Interviewer: An arginine sits in a loop of our target, the medium chain of bacterial carbon monoxide dehydrogenase, facing a 73-residue minibinder.

The target sequence is: MVTITTVETLQEAAANGGQGTAFLGGGTLLMRGVNYGDQDVSHIVRLRQPQCLAGVSLEGERVRLGACATMATILRSTDVAFLHAVARAVGGPAIRNMATVGGNVYAPHPYGDLAVALLALDAKLRMSDGSEMELERLLATRDTETRLIESVSAVRPSGDDFRFLKVTRVKPRGASVLSIAAWLPRRAGRISGARIAFGAMAPTPVRAPTVEAALEGASLDQNGIDRALQSVANDLNPPDDSLASGWYRMEVAPVHLKRLLLGQGTR

The starting binder is: SSRSYLLWLAYGGADSEIDNEDDYEELMRAVDDLHNDLKDADSLSDEELLEILKKAWKAFEEIYEKNERKRRR

Predicted starting complex, target first:
């Protein structure tokens, strides 16, 4: 028998967590507190008014996405147009009407492509208890985290500094064989402070610190990126699954990173 | 289980287990129906919400089972 508890605040929702509990915000379940592959859901906790957490807004040089904002909400906002390609890559229209920012951060392998993009964009989380933490830290500890995400802030990239690429086995839909997000700020024509994140190349979305270091001071051309392409394997540990072997994922990762960094089909 | 896959739909996952195109389109219609049923979620009682979720789960299970039978042929 499934039971529902309705709460008024995200902090109350977090306090009602536990084994067999799923969280519902907006039209979708927030992914927290259970291993859905191994357990039946017996208890649903919902926010009465999730619309308070569904906003998209500017915060100076950053944007803020509410945890209950959907992919469709992202697609309707010109303030986050740089995320539109990412949001369109999440399922089809029906899924995007329901899939949330918070849900995507907790999505299991090989899902979570918005989280990949946010990780590249230096995302920070506001948690249900009012504290802040790095998205990268949450991804590493999400199996034990008891707080819920209220909102995510991320960098507003300039020009074409942000890039995203998703590889699927079946187009136009399907889970990622891999995805890559890159934030490539430049100073005097050379990369300064790049962030590179990969999806489906580890148990969770991860940054590629060896690739990032190899890009520092590099020009965005074939000669400038060669060291970064050669270092991809140092940062990644791709799983095997029904979509692709880890071996295949690793073999194609430098090829797709090259495509992304050289802007194939964009400029 | 089929319930686990149904929950993954709500997180923006693609259901890679649905490989028949007609079944996939039917699943997407069922997701749209759930979205429409939840438009006024803040005014729903817990009982009304649970009935909406049960209806969606039943529809998802029927579609999944139909696709599984086609895969086994």
């Amino acid at each position: 028998m499934v039971t529902i508890t309705t709460v008024e605040t995200l902090q109350e929702a977090a306090a009602n967590g536990g084994q067999g509990t799923a969280f519902l915000g907006g039209g979708t379940l927030l992914m927290r507190g259970v291993n859905y592959g191994d357990q039946d859901v017996s208890h649903i906790v919902r926010l009465r008014q999730p619309q308070c957490l569904a906003g998209v807004s500017l915060e100076g040089e950053r944007v803020r996405l509410g945890a209950c904002a959907t992919m469709a909400t992202i697609l309707r906002s010109t303030d986050v147009a740089f995320l539109h390609a990412v949001a369109r890559a999440v399922g089809g229209p029906a899924i995007r009407n329901m899939a949330t920012v918070g849900g995507n951060v907790y999505a299991p392998h090989p899902y979570g492509d918005l989280a990949v993009a946010l990780l590249a964009l230096d995302a920070k989380l506001r948690m249900s208890d009012g504290s802040e933490m790095e998205l990268e830290r949450l991804l590493a500890t999400r199996d034990t985290e008891t707080r819920l995400i209220e909102s995510v802030s991320a960098v507003r990239p300039s020009g074409d500094d942000f890039r995203f690429l998703k590889v699927t086995r079946v187009k136009p839909r399907g889970a990622s064989v891999l995805s890559i997000a890159a934030w490539l700020p430049r100073r005097a024509g050379r990369i300064s402070g790049a962030r590179i994140a990969f999806g489906a190349m580890a148990p969770t979305p991860v940054r590629a610190p060896t690739v990032e270091a190899a890009l520092e001071g590099a020009s965005l051309d074939q000669n400038g990126i060669d060291r970064a392409l050669q270092s991809v394997a140092n940062d990644l540990n791709p799983p095997d699954d029904s979509l692709a072997s880890g071996w295949y994922r690793m073999e194609v990762a430098p090829v797709h990173l090259k495509r992304l960094l050289l802007g194939q089909g964009t400029r | 289980s089929s319930r686990s896959y149904l929950l993954w739909l709500a997180y923006g996952g693609a259901d890679s287990e649905i490989d028949n195109e007609d079944d996939y389109e039917e699943l997407m219609r069922a997701v749209d129906d759930l979205h429409n049923d939840l438009k006024d979620a803040d005014s729903l009682s817990d009982e009304e919400l649970l009935e909406i979720l049960k209806k969606a789960w039943k529809a998802f299970e029927e579609i999944y089972e139909k696709n599984e039978r086609k895969r086994r042929r």

What meets that arginine?

Designer: The target's Arg173 meets Glu21 and Tyr24, on the second of the binder's three helices. Every structure and verdict on binding here is computed from a modeled interface, not measured. Each trial makes substitutions in the parent, the best binder so far, and is compared with it.

Interviewer: What comes of glutamate 21 to arginine with aspartate 32 to leucine?

Designer: The variant scores far below the parent, and cannot be placed reliably on the target. Arg21 would bring a positive charge to the target's Arg173, where Glu21 forms a salt bridge. Repulsion is plausible, though replacing Asp32, which rests against the target's Ala94, may also matter.

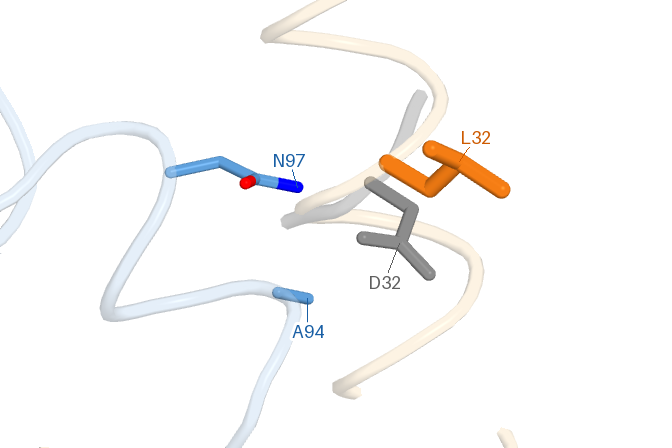
Aspartate 32 to leucine, with the old side chain gray, the new one orange, and target Ala94 and Asn97 blue. Dashes in these pictures mark polar contacts in a single prediction; the text counts only contacts that most of the models share.

Interviewer: And tryptophan 8 to tyrosine with alanine 10 to proline, in helix 1?

Designer: That scores below the parent. The binder repositions, and Pro10 meets target Ile95 where Ala10 meets target Leu29. Position 8 goes from no stable contact to glancing ones. Proline lacks a backbone NH and may distort the helix.

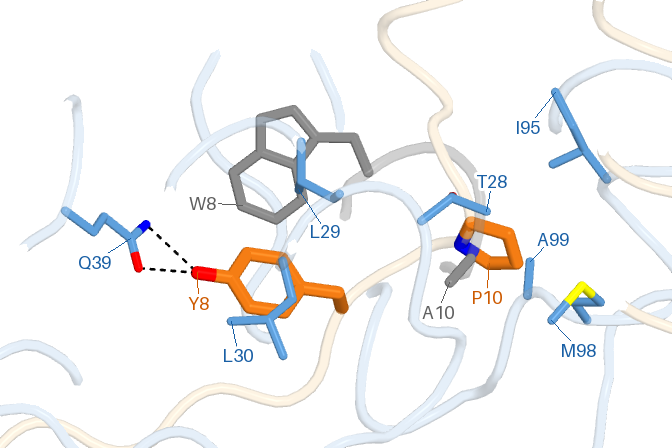
Tryptophan 8 to tyrosine and alanine 10 to proline near target Leu29 and Ile95, the old binder overlaid on the new pose.

Interviewer: Arginine 3 to tryptophan with alanine 41 to aspartate?

Designer: The pair scores below the parent. In an altered pose, Trp3 lies against target Val2 and Ile44, where arginine only skims the surface. Asp41 keeps the backbone hydrogen bond to target Arg46 and adds one to target Gly27. These gains don't explain the decline.

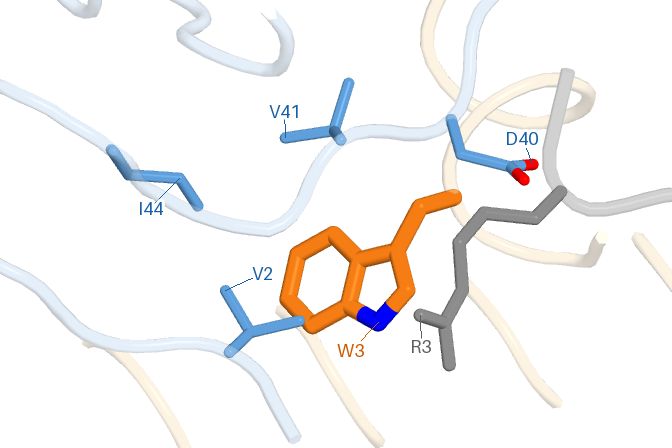
Arginine 3 to tryptophan beside target Val2, Val41 and Ile44.

Interviewer: How about serine 4 to alanine with leucine 34 to tyrosine?

Designer: It scores far below the parent. Neither residue at position 4 engages the target. Tyr34 retains leucine's contact with target Met98 and hydrogen-bonds to the backbone of target Gly26, but the binder moves, and its Leu44 and Asp46 lose their bonds to target Arg46. The ring may be too bulky here.

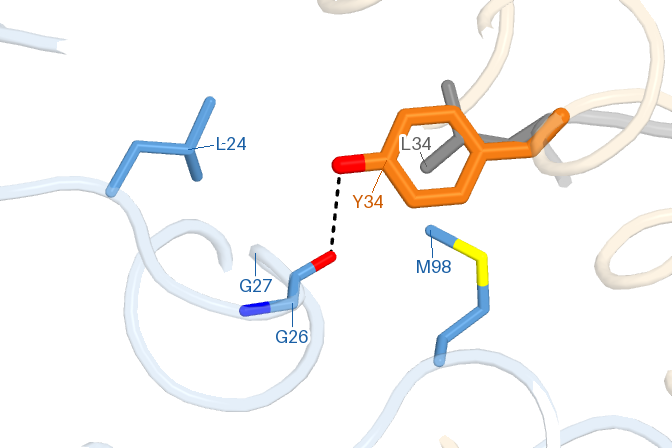
Leucine 34 to tyrosine near target Gly26, Gly27 and Met98.

Interviewer: Arginine 3 to leucine with serine 4 to aspartate?

Designer: This scores above the parent, and both substitutions carry forward. Leu3 replaces arginine's light touch with hydrophobic contact on target Val2, Val41 and Ile44. Asp4 hydrogen-bonds to that Val41's backbone, despite the target's like-charged Asp40 nearby. The binder resettles, bringing its Leu9, Tyr11 and Asp15 against target Leu29, Tyr106 and Ile95, respectively. Together the substitutions may seat helix 1 better.

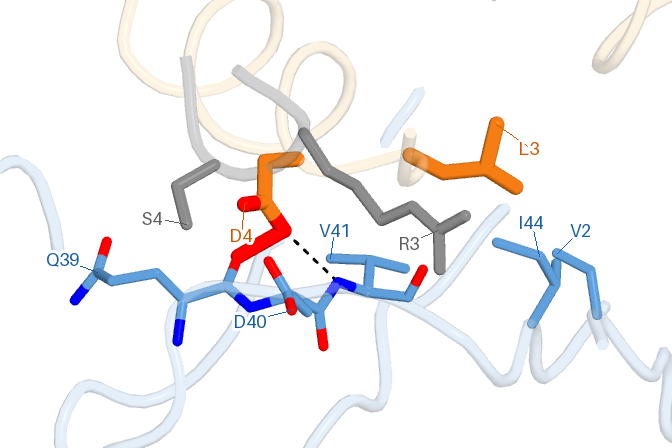
Arginine 3 to leucine and serine 4 to aspartate near target Val2, Asp40, Val41 and Ile44, the old binder overlaid on the new pose.

Interviewer: What about isoleucine 18 to tryptophan with valine 31 to methionine?

Designer: The result scores below the parent. Loop position 18 has no lasting contact either way. Met31 trades valine's contact with target Ala94 for Ile95 and Met98, while binder Ala10 loses its backbone hydrogen bond to target Thr100. The longer side chain may nudge helix 1 aside.

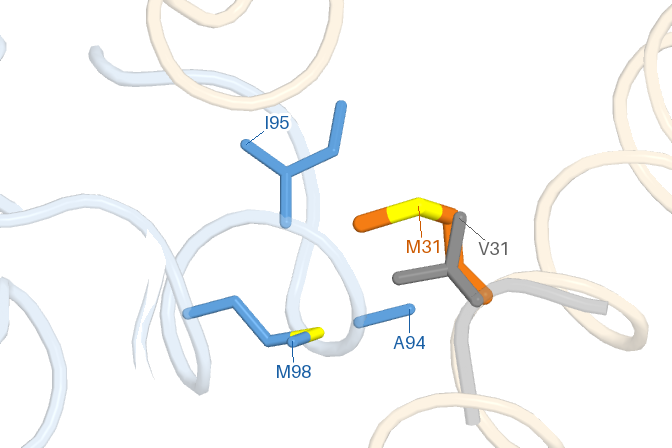
Valine 31 to methionine beside target Ala94, Ile95 and Met98.

Interviewer: Tyrosine 11 to methionine with aspartate 42 to asparagine?

Designer: Together they score below the parent. Tyr11 nestles against target Gly103, Tyr106, Ala107 and Pro108, its backbone bonded to target Asn104, whereas Met11 contacts only target Tyr111. Asn42 sits closer against target Arg48, which apparently doesn't offset losing the ring's broad contact.

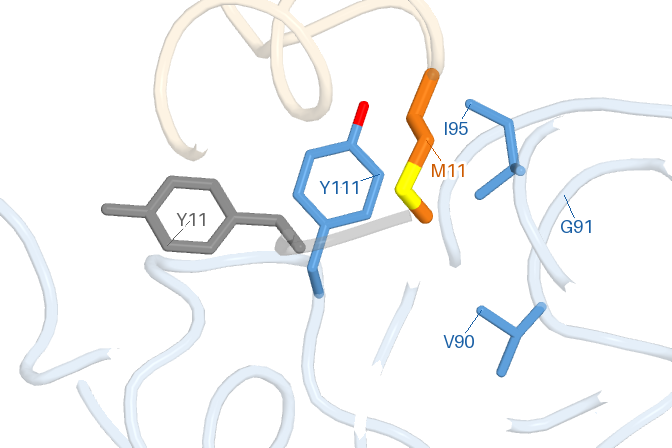
Tyrosine 11 to methionine near target Ile95 and Tyr111, the old binder overlaid on the new pose.

Interviewer: And tyrosine 24 to histidine with leucine 34 to lysine?

Designer: That scores far below the parent, with no trustworthy pose. Histidine offers target Arg173 a smaller ring, and lysine puts a charge where leucine touches the target's nonpolar Met98. Either could be responsible.

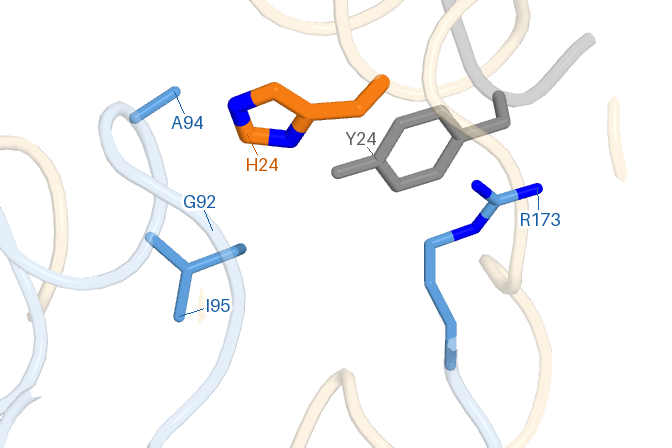
Tyrosine 24 to histidine near target Ile95 and Arg173, the variant overlaid on the parent's pose.

Interviewer: Leucine 7 to aspartate with glycine 12 to isoleucine?

Designer: This variant scores far below the parent. Leu7 leans on target Val41, but Asp7 only grazes target Leu30 as the binder shifts. Ile12 loses glycine's faint contacts around target Gly91. A charge probably suits the hydrophobic surface poorly, and isoleucine may crowd the binder's loop.

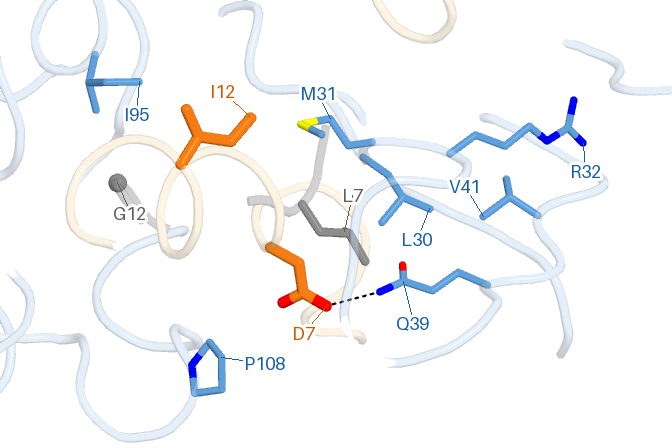
Leucine 7 to aspartate and glycine 12 to isoleucine near target Leu30, Val41 and Ile95.

Interviewer: What follows from tryptophan 8 to glutamate with methionine 28 to glutamine?

Designer: The pair scores above the parent and replaces it. Glu8 gives up tryptophan's contacts with target Pro108 and Tyr111, and binder Tyr11 picks up the latter. Gln28 loses methionine's contact with target Ile95 but stays against target Ala94, hydrogen-bonding to its backbone. That bond may help, though neither substitution is tested alone.

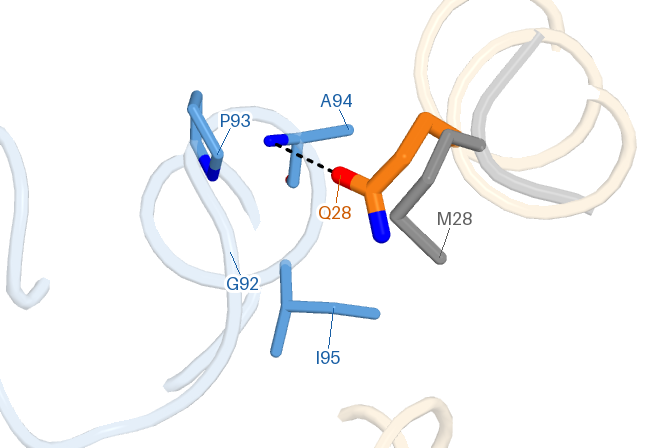
Methionine 28 to glutamine beside target Ala94 and Ile95.

Interviewer: Valine 31 to alanine with phenylalanine 60 to valine?

Designer: It scores below the parent. Ala31 still touches target Ala94 but no longer reaches Ile95. Position 60, in helix 3, has no firm target contact either way, so any effect there may come through the binder's fold.

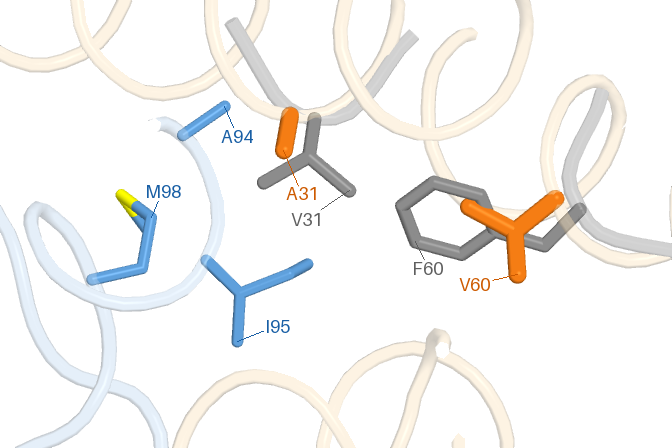
Valine 31 to alanine and phenylalanine 60 to valine, with target Ala94, Ile95 and Met98.

Interviewer: How about glutamate 17 to methionine with glutamine 28 to glutamate?

Designer: They score far below the parent. Loop position 17 merely swaps a brush with target Tyr111 for one with Ser242. Glu28 keeps a modeled hydrogen bond to the backbone of target Ala94, so the contacts explain little. Holding a charge against that backbone, away from water, may be costly.

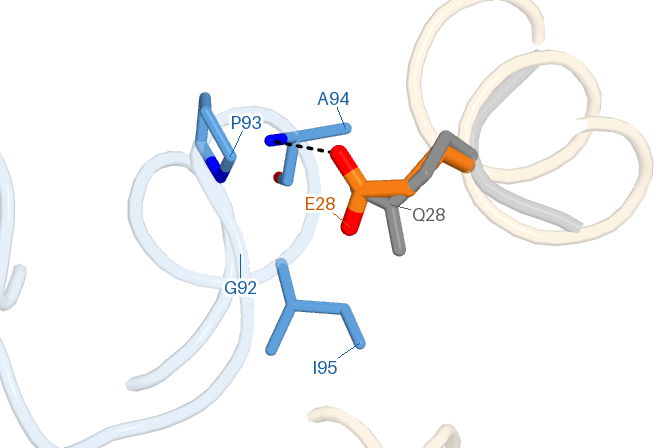
Glutamine 28 to glutamate beside target Gly92 and Ala94.

Interviewer: Leucine 9 to isoleucine with tyrosine 11 to methionine?

Designer: This scores far below the parent. Ile9 keeps target Leu29 and adds Met98. Met11 retains target Met31, Ala107 and Pro108 but loses Tyr111 and the backbone bond to Asn104. Both trials with Met11 decline, suggesting the ring matters, although branched isoleucine may also strain helix 1.

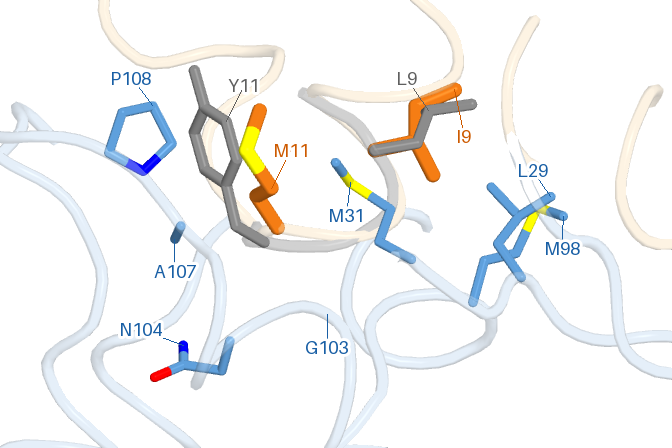
Tyrosine 11 to methionine and leucine 9 to isoleucine near target Leu29, Met31, Asn104 and Pro108.

Interviewer: And leucine 9 to tyrosine with leucine 50 to methionine?

Designer: That combination scores below the parent. Met50 covers target Val2 and Ile4 as leucine does. Tyr9 leaves target Leu29 for Met98, and binder Tyr11 loses its bond to target Asn104, so position 9 seems the likelier cause.

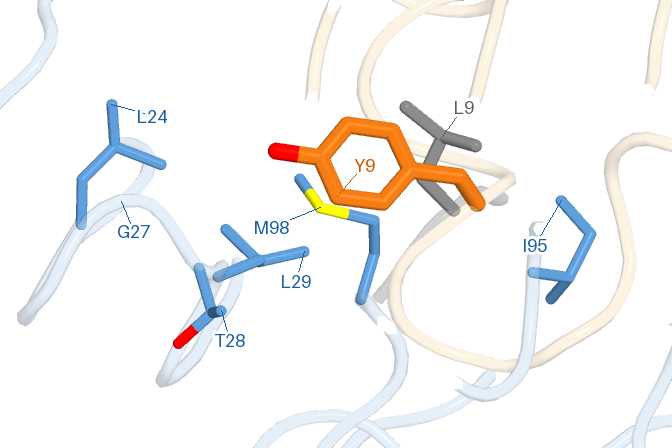
Leucine 9 to tyrosine near target Leu29 and Met98.

Interviewer: Leucine 3 to phenylalanine with glycine 12 to alanine?

Designer: The design scores far below the parent. Leu3 by now only grazes target Val41, while Phe3 presses on it and on target Ala22 and Ile44. Ala12 reaches target Tyr111. However, the binder's backbone bonds to target Thr100 and Asn104 disappear, suggesting the added bulk displaces helix 1.

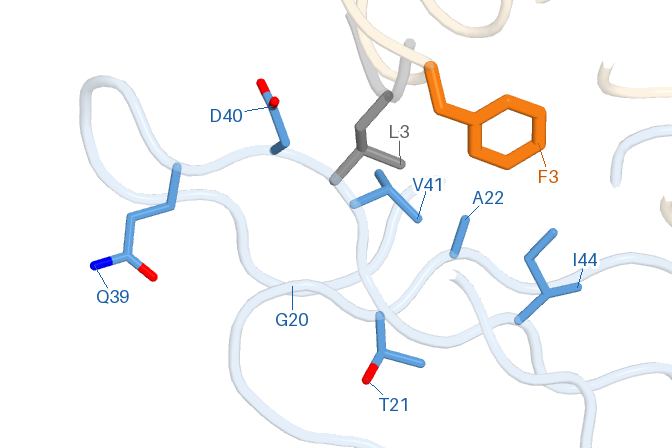
Leucine 3 to phenylalanine beside target Ala22, Val41 and Ile44.

Interviewer: What about glutamate 21 to glutamine with aspartate 46 to leucine?

Designer: It scores far below the parent. Gln21 hardly reaches target Arg173, and Leu46 keeps target Ile4 but cannot pair with target Arg46. Both salt bridges go and the binder moves. Charge pairing probably matters, though the two losses cannot be separated.

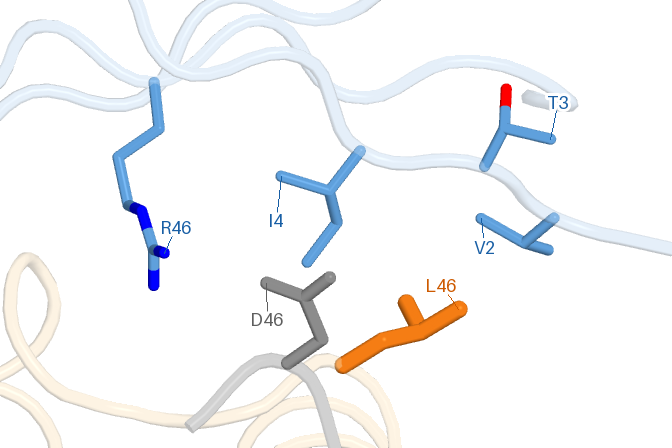
Aspartate 46 to leucine near target Ile4 and Arg46.

Interviewer: Glutamate 17 to methionine with histidine 35 to asparagine?

Designer: This scores about level with the parent, which stays. Met17 loses glutamate's faint contact, and Asn35 keeps target Met98 while dropping Asn97. Met17 being tolerated here points toward Glu28 as the trouble in their shared trial.

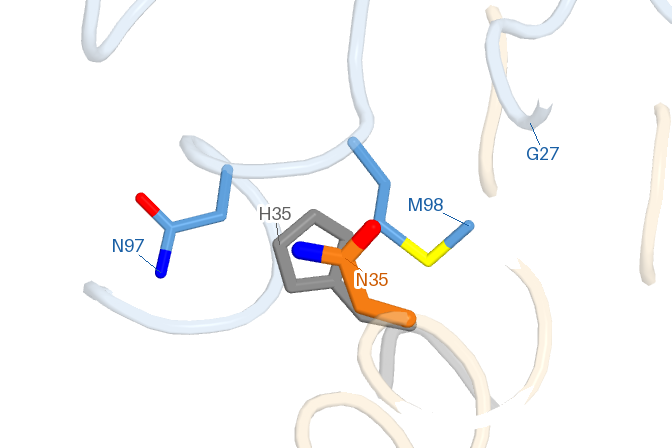
Histidine 35 to asparagine beside target Asn97 and Met98.

Interviewer: And leucine 3 to glutamate with glutamine 28 to methionine?

Designer: The pair scores below the parent. Glu3 makes fuller contact than leucine, but sets a charge against the target's nonpolar Val2 and Val41. Met28 regains target Ile95 and forfeits the hydrogen bond to Ala94. That fits a preference for glutamine without proving it.

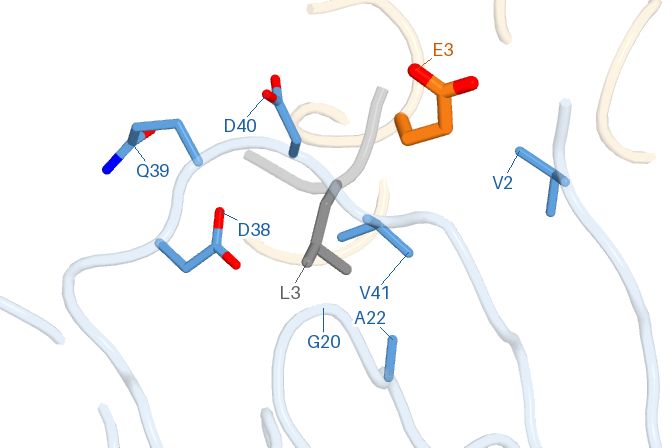
Leucine 3 to glutamate near target Val2, Asp40 and Val41.

Interviewer: Which design comes out best overall?

Designer: The one carrying Leu3, Asp4, Glu8 and Gln28, which scores far above the start and has a confidently predicted interface.

Its sequence is: SSLDYLLELAYGGADSEIDNEDDYEELQRAVDDLHNDLKDADSLSDEELLEILKKAWKAFEEIYEKNERKRRR

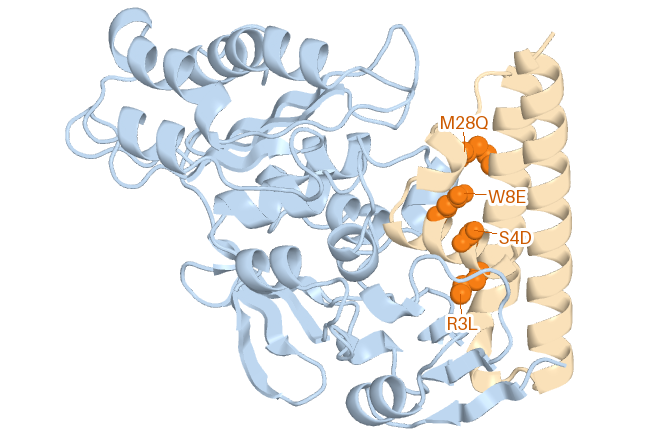
The whole final complex, target pale blue and binder pale orange, with side chains that differ from the start as orange spheres.

Interviewer: So what does this target want from a binder?

Designer: With substitutions always paired, single positions remain inferences. The predictions favor acidic binder residues at 21 and 46, facing target Arg173 and Arg46, with Tyr24 alongside the former. In helix 1 they favor leucines at 7 and 9 against target Met31 and Leu29, a small Ala10 and an aromatic Tyr11 with backbones bonded to target Thr100 and Asn104, then glycine at 12.

Along the target's Ala94 to Met98, they favor a neutral amide at binder position 28 and moderately sized hydrophobic residues, Val31 and Leu34. In helix 3, Leu49 and Leu50 cover the nonpolar surface around target Ile4. They disfavor removing the salt bridges, putting charges at binder positions 7, 28 or 34, and adding bulk that gains contact at the expense of existing backbone hydrogen bonds.